Client: A methionine at the end of a target helix offers the binder both its side chain and its backbone. The target is the nascent polypeptide-associated complex subunit alpha-like UBA domain-containing protein from Strongyloidea, possibly just one domain of it.

Target sequence: MKMSSDAIGKIISNPQQVVINIKKDDLEMIMNELELPKSVVEKKLIEVNGDPIAAIKSFMGFDTS

Starting 80-residue minibinder: MEAATVLLMIQVAKKLLAYIREQGLSRRLERSVERKHNQIVATYNDPSLSPKQAARKAGRIFKKVLKEWFAFKAEMAANQ

Predicted complex (target, then binder):
Amino acid sequence: MKMSSDAIGKIISNPQQVVINIKKDDLEMIMNELELPKSVVEKKLIEVNGDPIAAIKSFMGFDTS
Amino acid sequence: MEAATVLLMIQVAKKLLAYIREQGLSRRLERSVERKHNQIVATYNDPSLSPKQAARKAGRIFKKVLKEWFAFKAEMAANQ
């Protein structure tokens, strides 16, 4: 398994860390619709492994586990 | 791009509606969110709208869903 520099700066020291790919359209949509700063939305998207539905549910406060 | 964004709005509205129903939160909120979910779906499927037009219309409806949800949450917090 090759290590790649395509991972963002939040990569933990695990050399097999899955790359988290934040889609620009998802980031912009969430920022615009929920009126949130870029850094806040980026952090949330990283936490939910790039899943925009999970991010939005978390911000709205109906994320059921 | 625009179509995927509208589909995302539809998915979120559907999940919110399911949550409202499961938690028994408010019949008024449920009916309003259901109506707006259906309006976003109709916008997505409207052949007379360009992708950009559909995204703008769906976005306006989706913002109303967000505003209603956050207003409901603020009301619930005030009544604790």
């Amino acid at each position: 398994m090759k290590m790649s520099s395509d991972a963002i700066g939040k990569i933990i020291s695990n050399p097999q860390q899955v790359v988290i790919n934040i889609k620009k359209d998802d980031l912009e949509m969430i920022m615009n619709e929920l009126e949130l700063p870029k850094s806040v939305v980026e952090k949330k998207l990283i936490e939910v492994n790039g899943d925009p539905i999970a991010a939005i549910k978390s911000f709205m406060g109906f994320d059921t586990s | 791009m625009e179509a995927a964004t509208v589909l995302l709005m539809i998915q979120v509205a559907k999940k919110l509606l399911a949550y409202i129903r499961e938690q028994g939160l408010s019949r008024r909120l449920e009916r309003s969110v259901e109506r707006k979910h259906n309006q976003i779906v109709a916008t997505y499927n409207d052949p007379s709208l360009s992708p950009k037009q559909a995204a703008r219309k769906a976005g306006r409806i989706f913002k109303k869903v967000l505003k209603e949800w956050f207003a409901f949450k603020a009301e619930m917090a005030a009544n604790q």

How do they meet?

Consultant: Binder helices 1 and 3 cover that methionine, Met60, and the target's nonpolar Met29, Leu34, Ile53, Ile56 and Phe62. Both chains have a Phe62, so I specify which. All structures and binding effects here are computed and would need checking by experiment.

Client: Round one is Lys15Asp, in helix 1. The lysine rests against target Ile53 and Phe62. What happens?

Consultant: Predicted affinity rises, and this becomes the incumbent, the design that further edits build on. Asp15 keeps touching target Phe62 and forms a salt bridge with target Lys57. Removing a positive charge beside that lysine probably relieves repulsion.

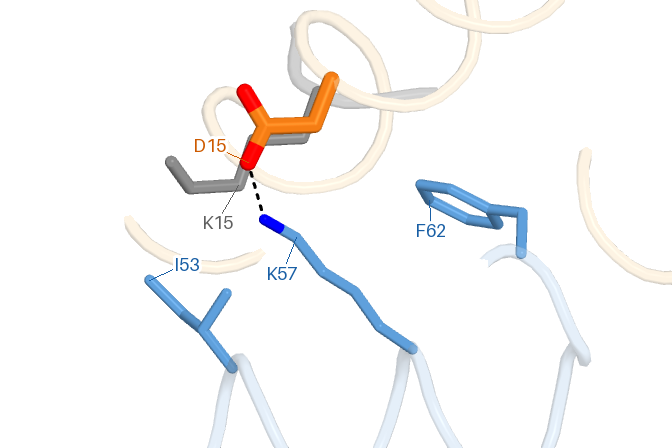
Lys15Asp beside target Ile53, Lys57 and Phe62, with the old side chain gray, the new one orange and target residues blue. In every panel, a dashed line is a polar contact in that particular model; the text counts only contacts that most of the models share.

Client: What about Trp69His, in helix 3? The tryptophan touches target Met60 and Phe62 and hydrogen-bonds to the Met60 backbone.

Consultant: It is predicted to weaken binding greatly, so Trp69 stays. Histidine retains both interactions with Met60 but loses target Phe62. A smaller, more polar ring likely covers this greasy patch less well.

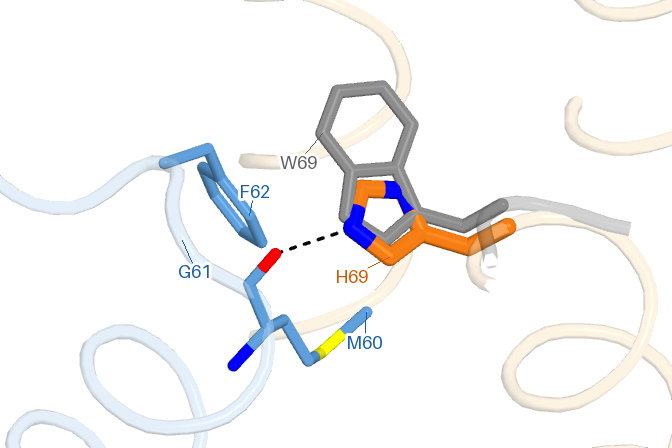
Trp69His near target Met60, Gly61 and Phe62.

Client: Binder Leu16 leans on target Phe62 from helix 1. How does Leu16Trp fare?

Consultant: It ranks far lower and is dropped. Trp16 reaches target Met60 as well as Phe62, but binder Asp15 loses touch with that phenylalanine. The bulky ring may disturb neighboring packing, despite adding a contact.

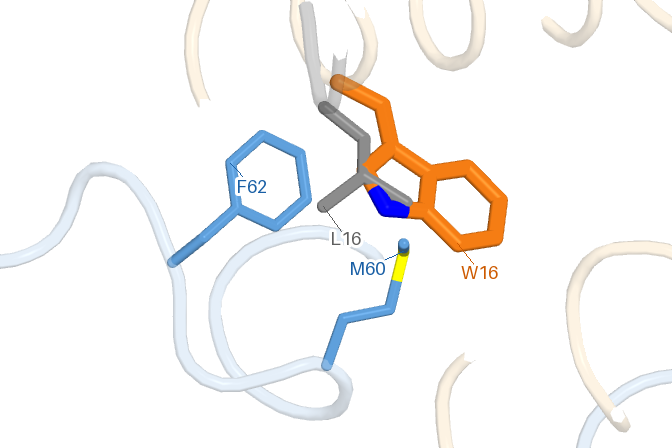
Leu16Trp with target Met60 and Phe62.

Client: And Phe62Pro? The binder's phenylalanine, in helix 3, lies against target Glu33.

Consultant: That is expected to hurt badly, and the incumbent stands. The binder cannot be placed reliably, so its new contacts are unknown. Proline lacks the backbone hydrogen that helical bonding needs and probably distorts helix 3.

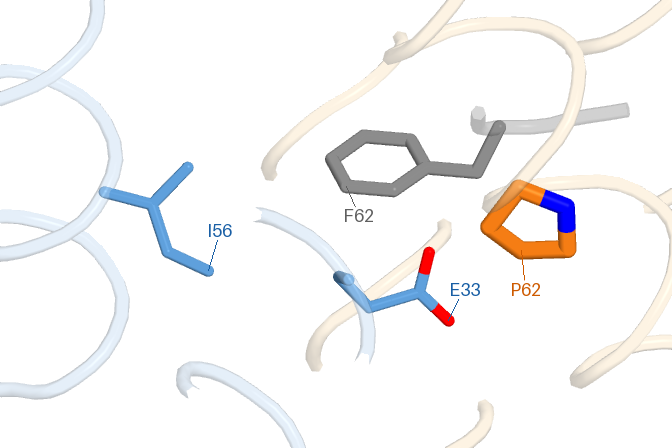
Binder Phe62Pro near target Glu33 and Ile56.

Client: Gly59Leu changes a helix 3 residue that only grazes target Glu33. What follows?

Consultant: Predicted affinity falls, so glycine remains. Leu59 settles against Glu33, but binder Thr5, Met9 and Val12 lose contact with target Met29, Glu33 and Met60, respectively. This branched side chain may shift how helix 1 sits.

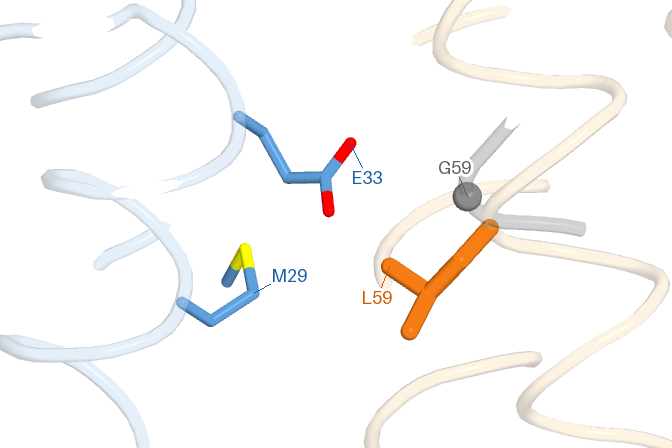
Gly59Leu beside target Met29 and Glu33.

Client: Next is Leu8Lys + Val12Ile + Lys63Arg. Leu8 touches target Pro52 and Ile53, Val12 meets target Ile53, Ile56 and Met60, and Lys63 lies along target Glu33.

Consultant: The ranking is about level, and none is kept. Lys8 adds target Met29 and a salt bridge to target Asp26, Ile12 keeps valine's partners, and Arg63 pairs with Glu33. The new salt bridges may only repay the cost of taking charges out of water.

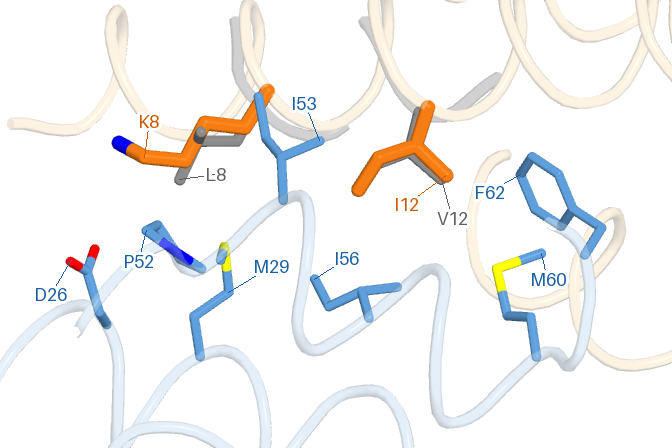
Leu8Lys + Val12Ile among target Asp26, Met29, Pro52, Ile53, Ile56 and Met60.

Client: How about Met9Ile + Gly59Gln + Leu66Val? Met9 contacts target Met29 and Glu33, Gly59 skims Glu33, and Leu66, in helix 3, covers target Glu33, Leu34 and Met60.

Consultant: Predicted affinity hardly moves, leaving the incumbent in place. Ile9 has no lasting contact, Gln59 meets Glu33, and Val66 keeps Leu34 and Met60. Binder Lys63 gains a backbone hydrogen bond with Glu33, so gains and losses may cancel.

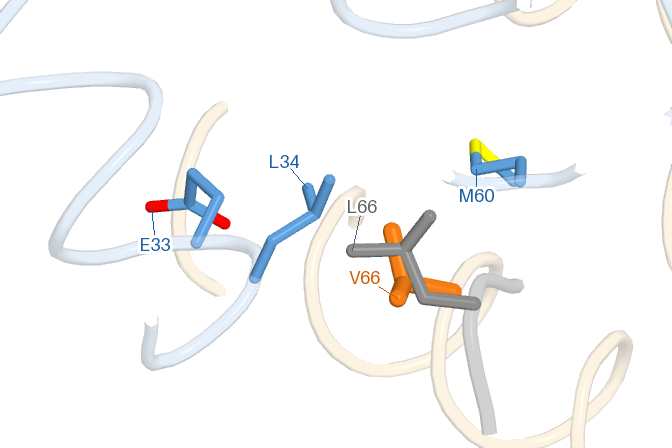
Leu66Val with target Glu33, Leu34 and Met60.

Client: What does Leu66Tyr do at that same spot over target Glu33, Leu34 and Met60?

Consultant: It is predicted to destabilize the complex severely and is discarded. Tyr66 holds Leu34 and Met60, but binder positions 62, 63 and 66 all lose Glu33. The ring is probably too bulky, levering helix 3 away.

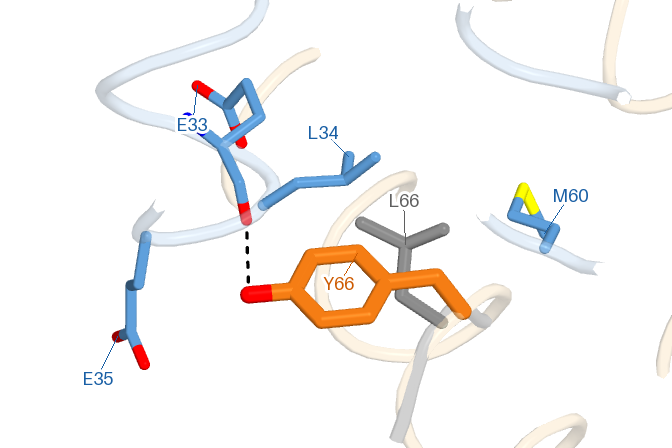
Leu66Tyr beside target Glu33, Leu34, Glu35 and Met60.

Client: Asp15Trp replaces the aspartate that touches target Phe62 and pairs with target Lys57. How does it compare?

Consultant: It ranks about the same, and Asp15 stays. Trp15 lies against both partners without a salt bridge, while binder Leu16 gains target Met60 and binder Phe70 gains target Phe59. Packing can apparently substitute for the charge pair.

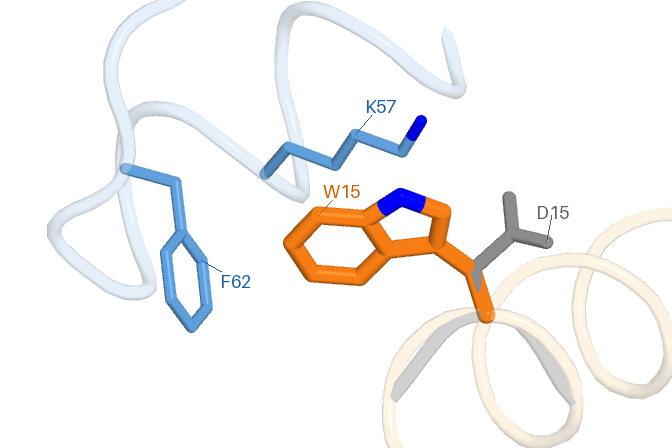
Asp15Trp near target Lys57 and Phe62, with the old binder laid onto the new pose.

Client: Consider Met9Trp + Asp15Ser + Tyr19Glu, all in helix 1. Met9 meets target Met29 and Glu33, Asp15 pairs with target Lys57, and both Asp15 and Tyr19 touch target Phe62.

Consultant: Predicted affinity falls sharply, and the set is rejected. Trp9 keeps methionine's partners, and Ser15 and Glu19 still touch target Phe62, but the Lys57 interaction disappears. That loss, bulk at position 9 or charge beside an aromatic ring could each contribute.

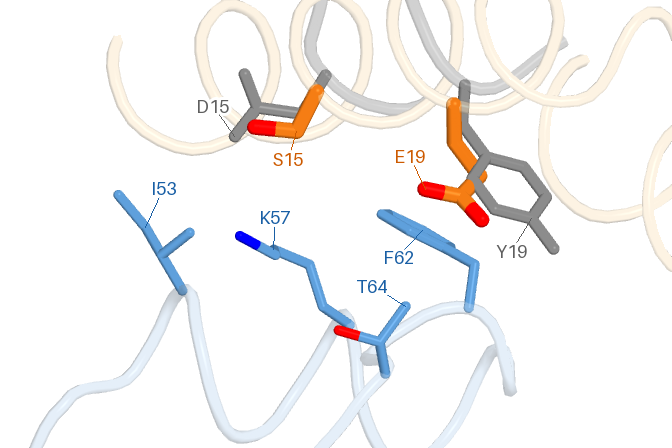
Asp15Ser + Tyr19Glu with target Ile53, Lys57, Phe62 and Thr64.

Client: Binder Val12 sits against target Ile53, Ile56 and Met60. What of Val12Tyr?

Consultant: It ranks far below the incumbent, so valine is retained. No trustworthy arrangement of the complex emerges. Tyrosine is plausibly too large for this central position on helix 1.

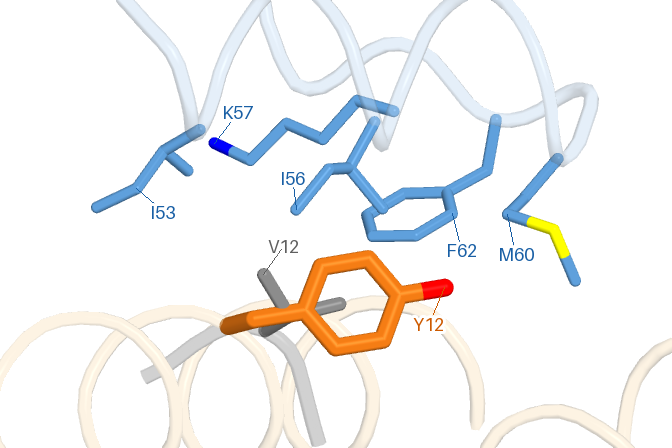
Val12Tyr among target Ile53, Ile56, Lys57, Met60 and Phe62.

Client: Then Met1Ser + Glu2Pro + Leu66Val. Met1, at the binder's tip, brushes target Asp25, Glu2 has no stable contact, and Leu66 covers target Glu33, Leu34 and Met60.

Consultant: Together they are predicted to strengthen binding, and all enter the incumbent. Ser1 makes a backbone hydrogen bond with Asp25, Pro2 has no steady partner, and Val66 holds Leu34 and Met60. Serine and proline may give helix 1 a tidy start, though no edit can be credited separately.

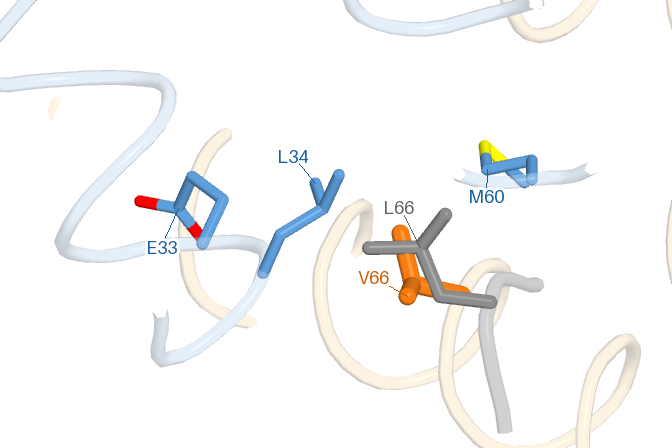
Leu66Val against target Glu33, Leu34 and Met60.

Client: What about Lys63Ile + Val66Phe + Phe70Leu, in helix 3? Lys63 now hydrogen-bonds to the backbone of target Asn32 and touches Glu33. Val66 meets target Leu34 and Met60, and Phe70 also rests on Met60.

Consultant: This set is expected to hurt greatly and is left behind. Ile63 loses the hydrogen bond, and it and Leu70 scarcely reach the target. Phe66 keeps valine's partners but may crowd the site, as tyrosine seems to. The round cannot separate these effects.

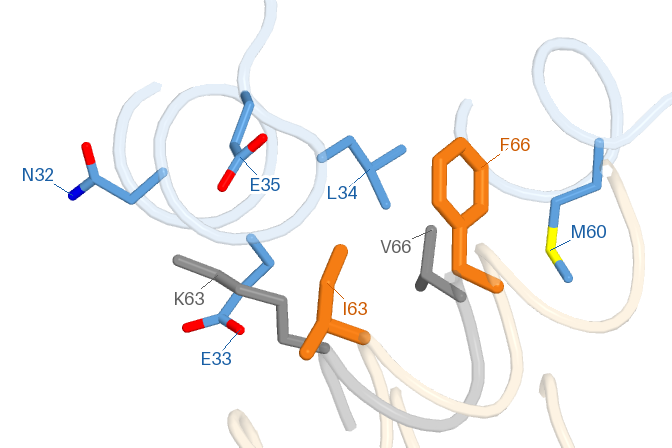
Lys63Ile + Val66Phe near target Asn32, Glu33, Leu34, Glu35 and Met60.

Client: And Val12Ala, where the valine now touches target Ile53 and Ile56?

Consultant: Predicted binding is essentially unchanged, and Val12 stays. Alanine keeps only Ile56, while binder Leu8 gains Ile56 and binder Phe62 gains target Met29. Neighbors seem able to compensate for a smaller side chain here.

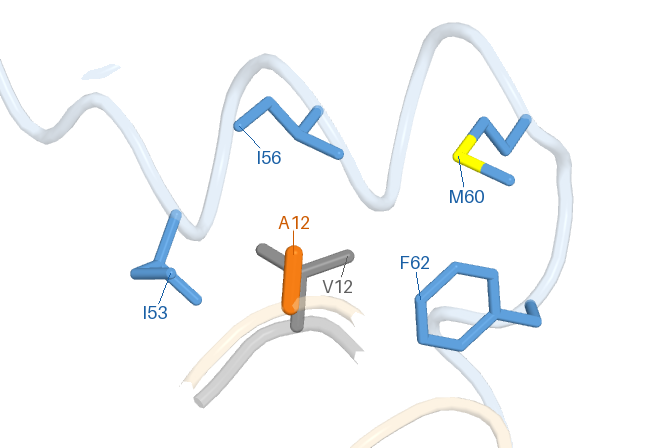
Val12Ala with target Ile53, Ile56, Met60 and Phe62.

Client: Take Leu8Ile + Val66Lys + Trp69Tyr. Leu8 contacts target Met29, Pro52 and Ile53, Val66 covers target Leu34 and Met60, and Trp69 holds Met60 by packing and a hydrogen bond.

Consultant: The result ranks roughly even, so the incumbent carries on. Ile8 loses Ile53. Lys66 touches Leu34, hydrogen-bonds to the target's Glu33 backbone and forms a salt bridge with target Glu35. Tyr69 covers target Met60 and Phe62 without the hydrogen bond. The flexible lysine's polar contacts may offset the losses.

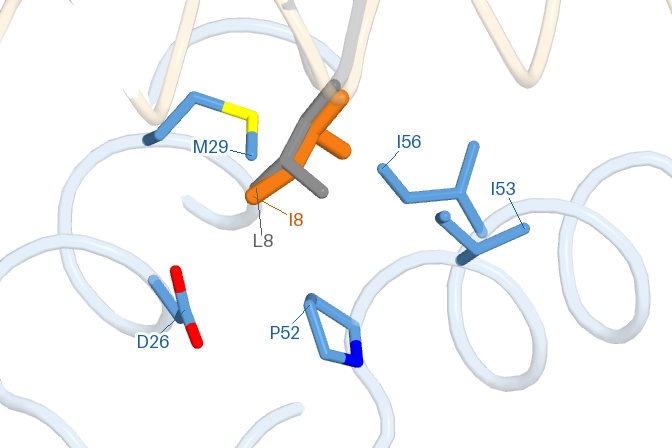
Leu8Ile among target Asp26, Met29, Pro52, Ile53 and Ile56.

Client: How does Leu8Thr do, at that same helix 1 position against target Met29, Pro52 and Ile53?

Consultant: It is predicted to stabilize the complex and joins the incumbent. Thr8 keeps those partners, while binder Thr5, Phe62 and Trp69 gain target Asp25, Ile56 and Phe62, respectively. Binder Met9 loses target Glu33, and Tyr19 loses target Thr64. The shorter side chain may let both helices seat better.

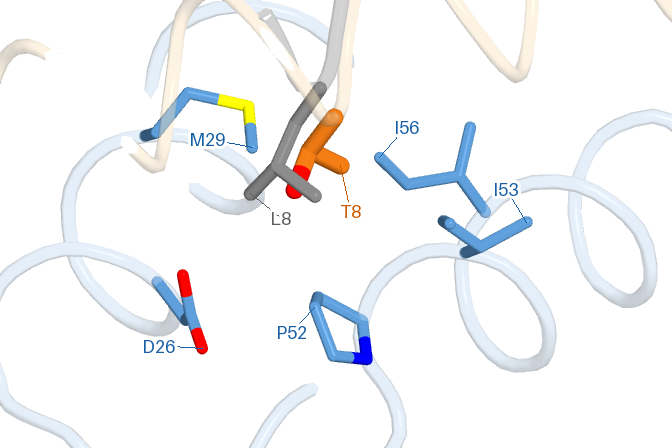
Leu8Thr among target Asp26, Met29, Pro52, Ile53 and Ile56.

Client: Binder Phe62 now touches target Glu33 and Ile56. What does Phe62Leu change?

Consultant: Little in predicted affinity, and it is not adopted. Leu62 keeps Glu33 but not Ile56. The ring appears dispensable when its replacement is nonpolar and suits a helix.

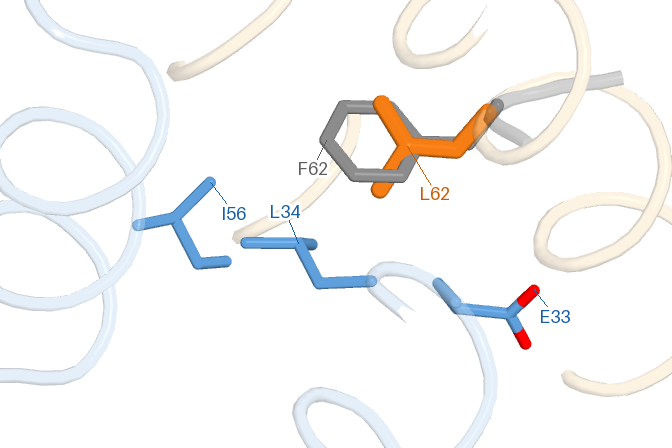
Binder Phe62Leu beside target Glu33, Leu34 and Ile56.

Client: And Leu16Lys, replacing the leucine against target Phe62?

Consultant: That ranks lower, so leucine remains. Lys16 still touches the same ring, so contacts alone do not explain it. Placing a charge beside a nonpolar surface may be the cost.

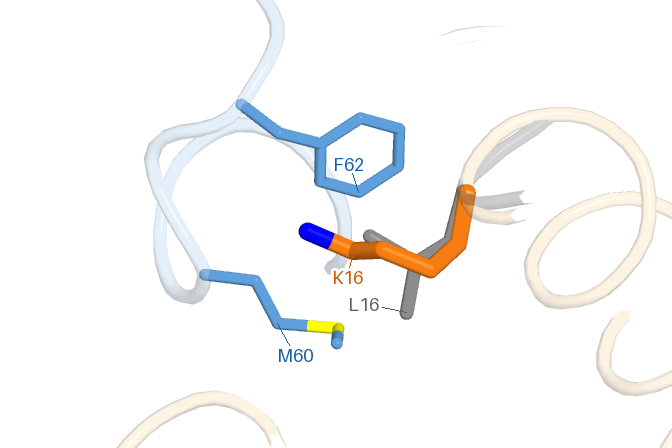
Leu16Lys near target Met60 and Phe62.

Client: Binder Lys67, in helix 3, forms a salt bridge with target Glu35. What about Lys67His?

Consultant: It is expected neither to help nor to hurt appreciably, and Lys67 stays. His67 hydrogen-bonds to Glu35, while binder Trp69 loses target Phe62. Either polar partner seems adequate for this glutamate.

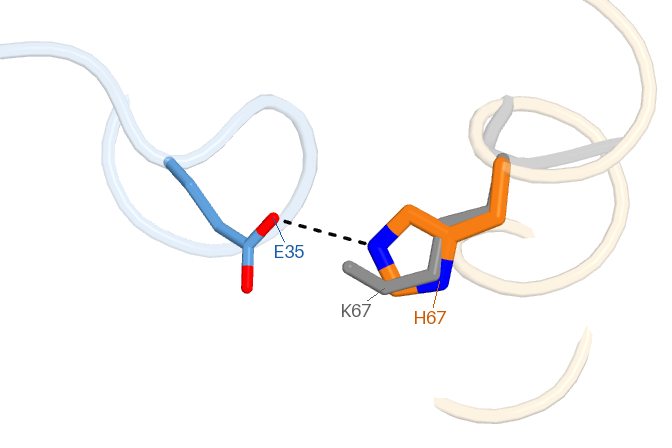
Lys67His with target Glu35.

Client: Which design ranks highest overall?

Consultant: The one carrying Met1Ser + Glu2Pro + Leu8Thr + Lys15Asp + Leu66Val. It ranks far above the start, and its interface is confidently predicted.

Its sequence: SPAATVLTMIQVAKDLLAYIREQGLSRRLERSVERKHNQIVATYNDPSLSPKQAARKAGRIFKKVVKEWFAFKAEMAANQ

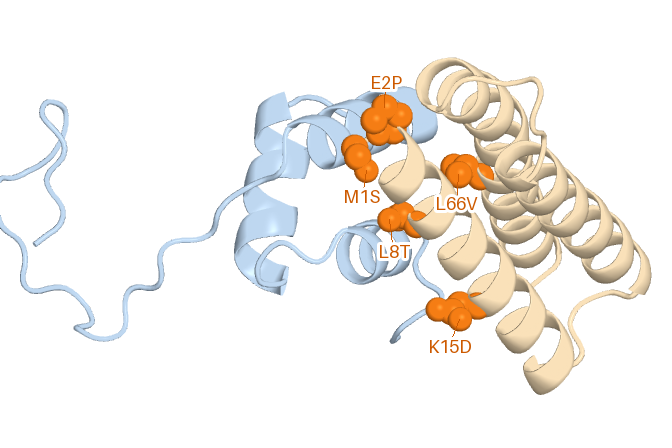
The whole final complex, with the target pale blue, the binder pale orange and side chains that differ from the start as orange spheres.

Client: What does this target want from a binder?

Consultant: The predictions favor compact side chains at the center of the interface. Threonine beats leucine at binder position 8, against target Met29, Pro52 and Ile53. Valine or alanine suits position 12, over target Ile56, and valine fits 66, over target Leu34 and Met60, though it appears only alongside other edits.

Around these, they favor nonpolar cover for target Met60 and Phe62, supplied by binder Leu16, Tyr19, Phe70 and a large aromatic at 69. Binder position 62 accepts phenylalanine or leucine. Position 15, beside target Lys57, prefers aspartate or tryptophan to lysine. Polar contacts complete the rim, with binder Ser1 at target Asp25, Lys67 at target Glu35, and Lys63 and Lys73 at the backbones of target Asn32 and Met60, although extra salt bridges do not reliably raise the ranking.

In the binder, the predictions argue against aromatic bulk at 12 or 66, tryptophan or lysine at 16, leucine at 59, histidine at 69, and proline within helix 3 at 62.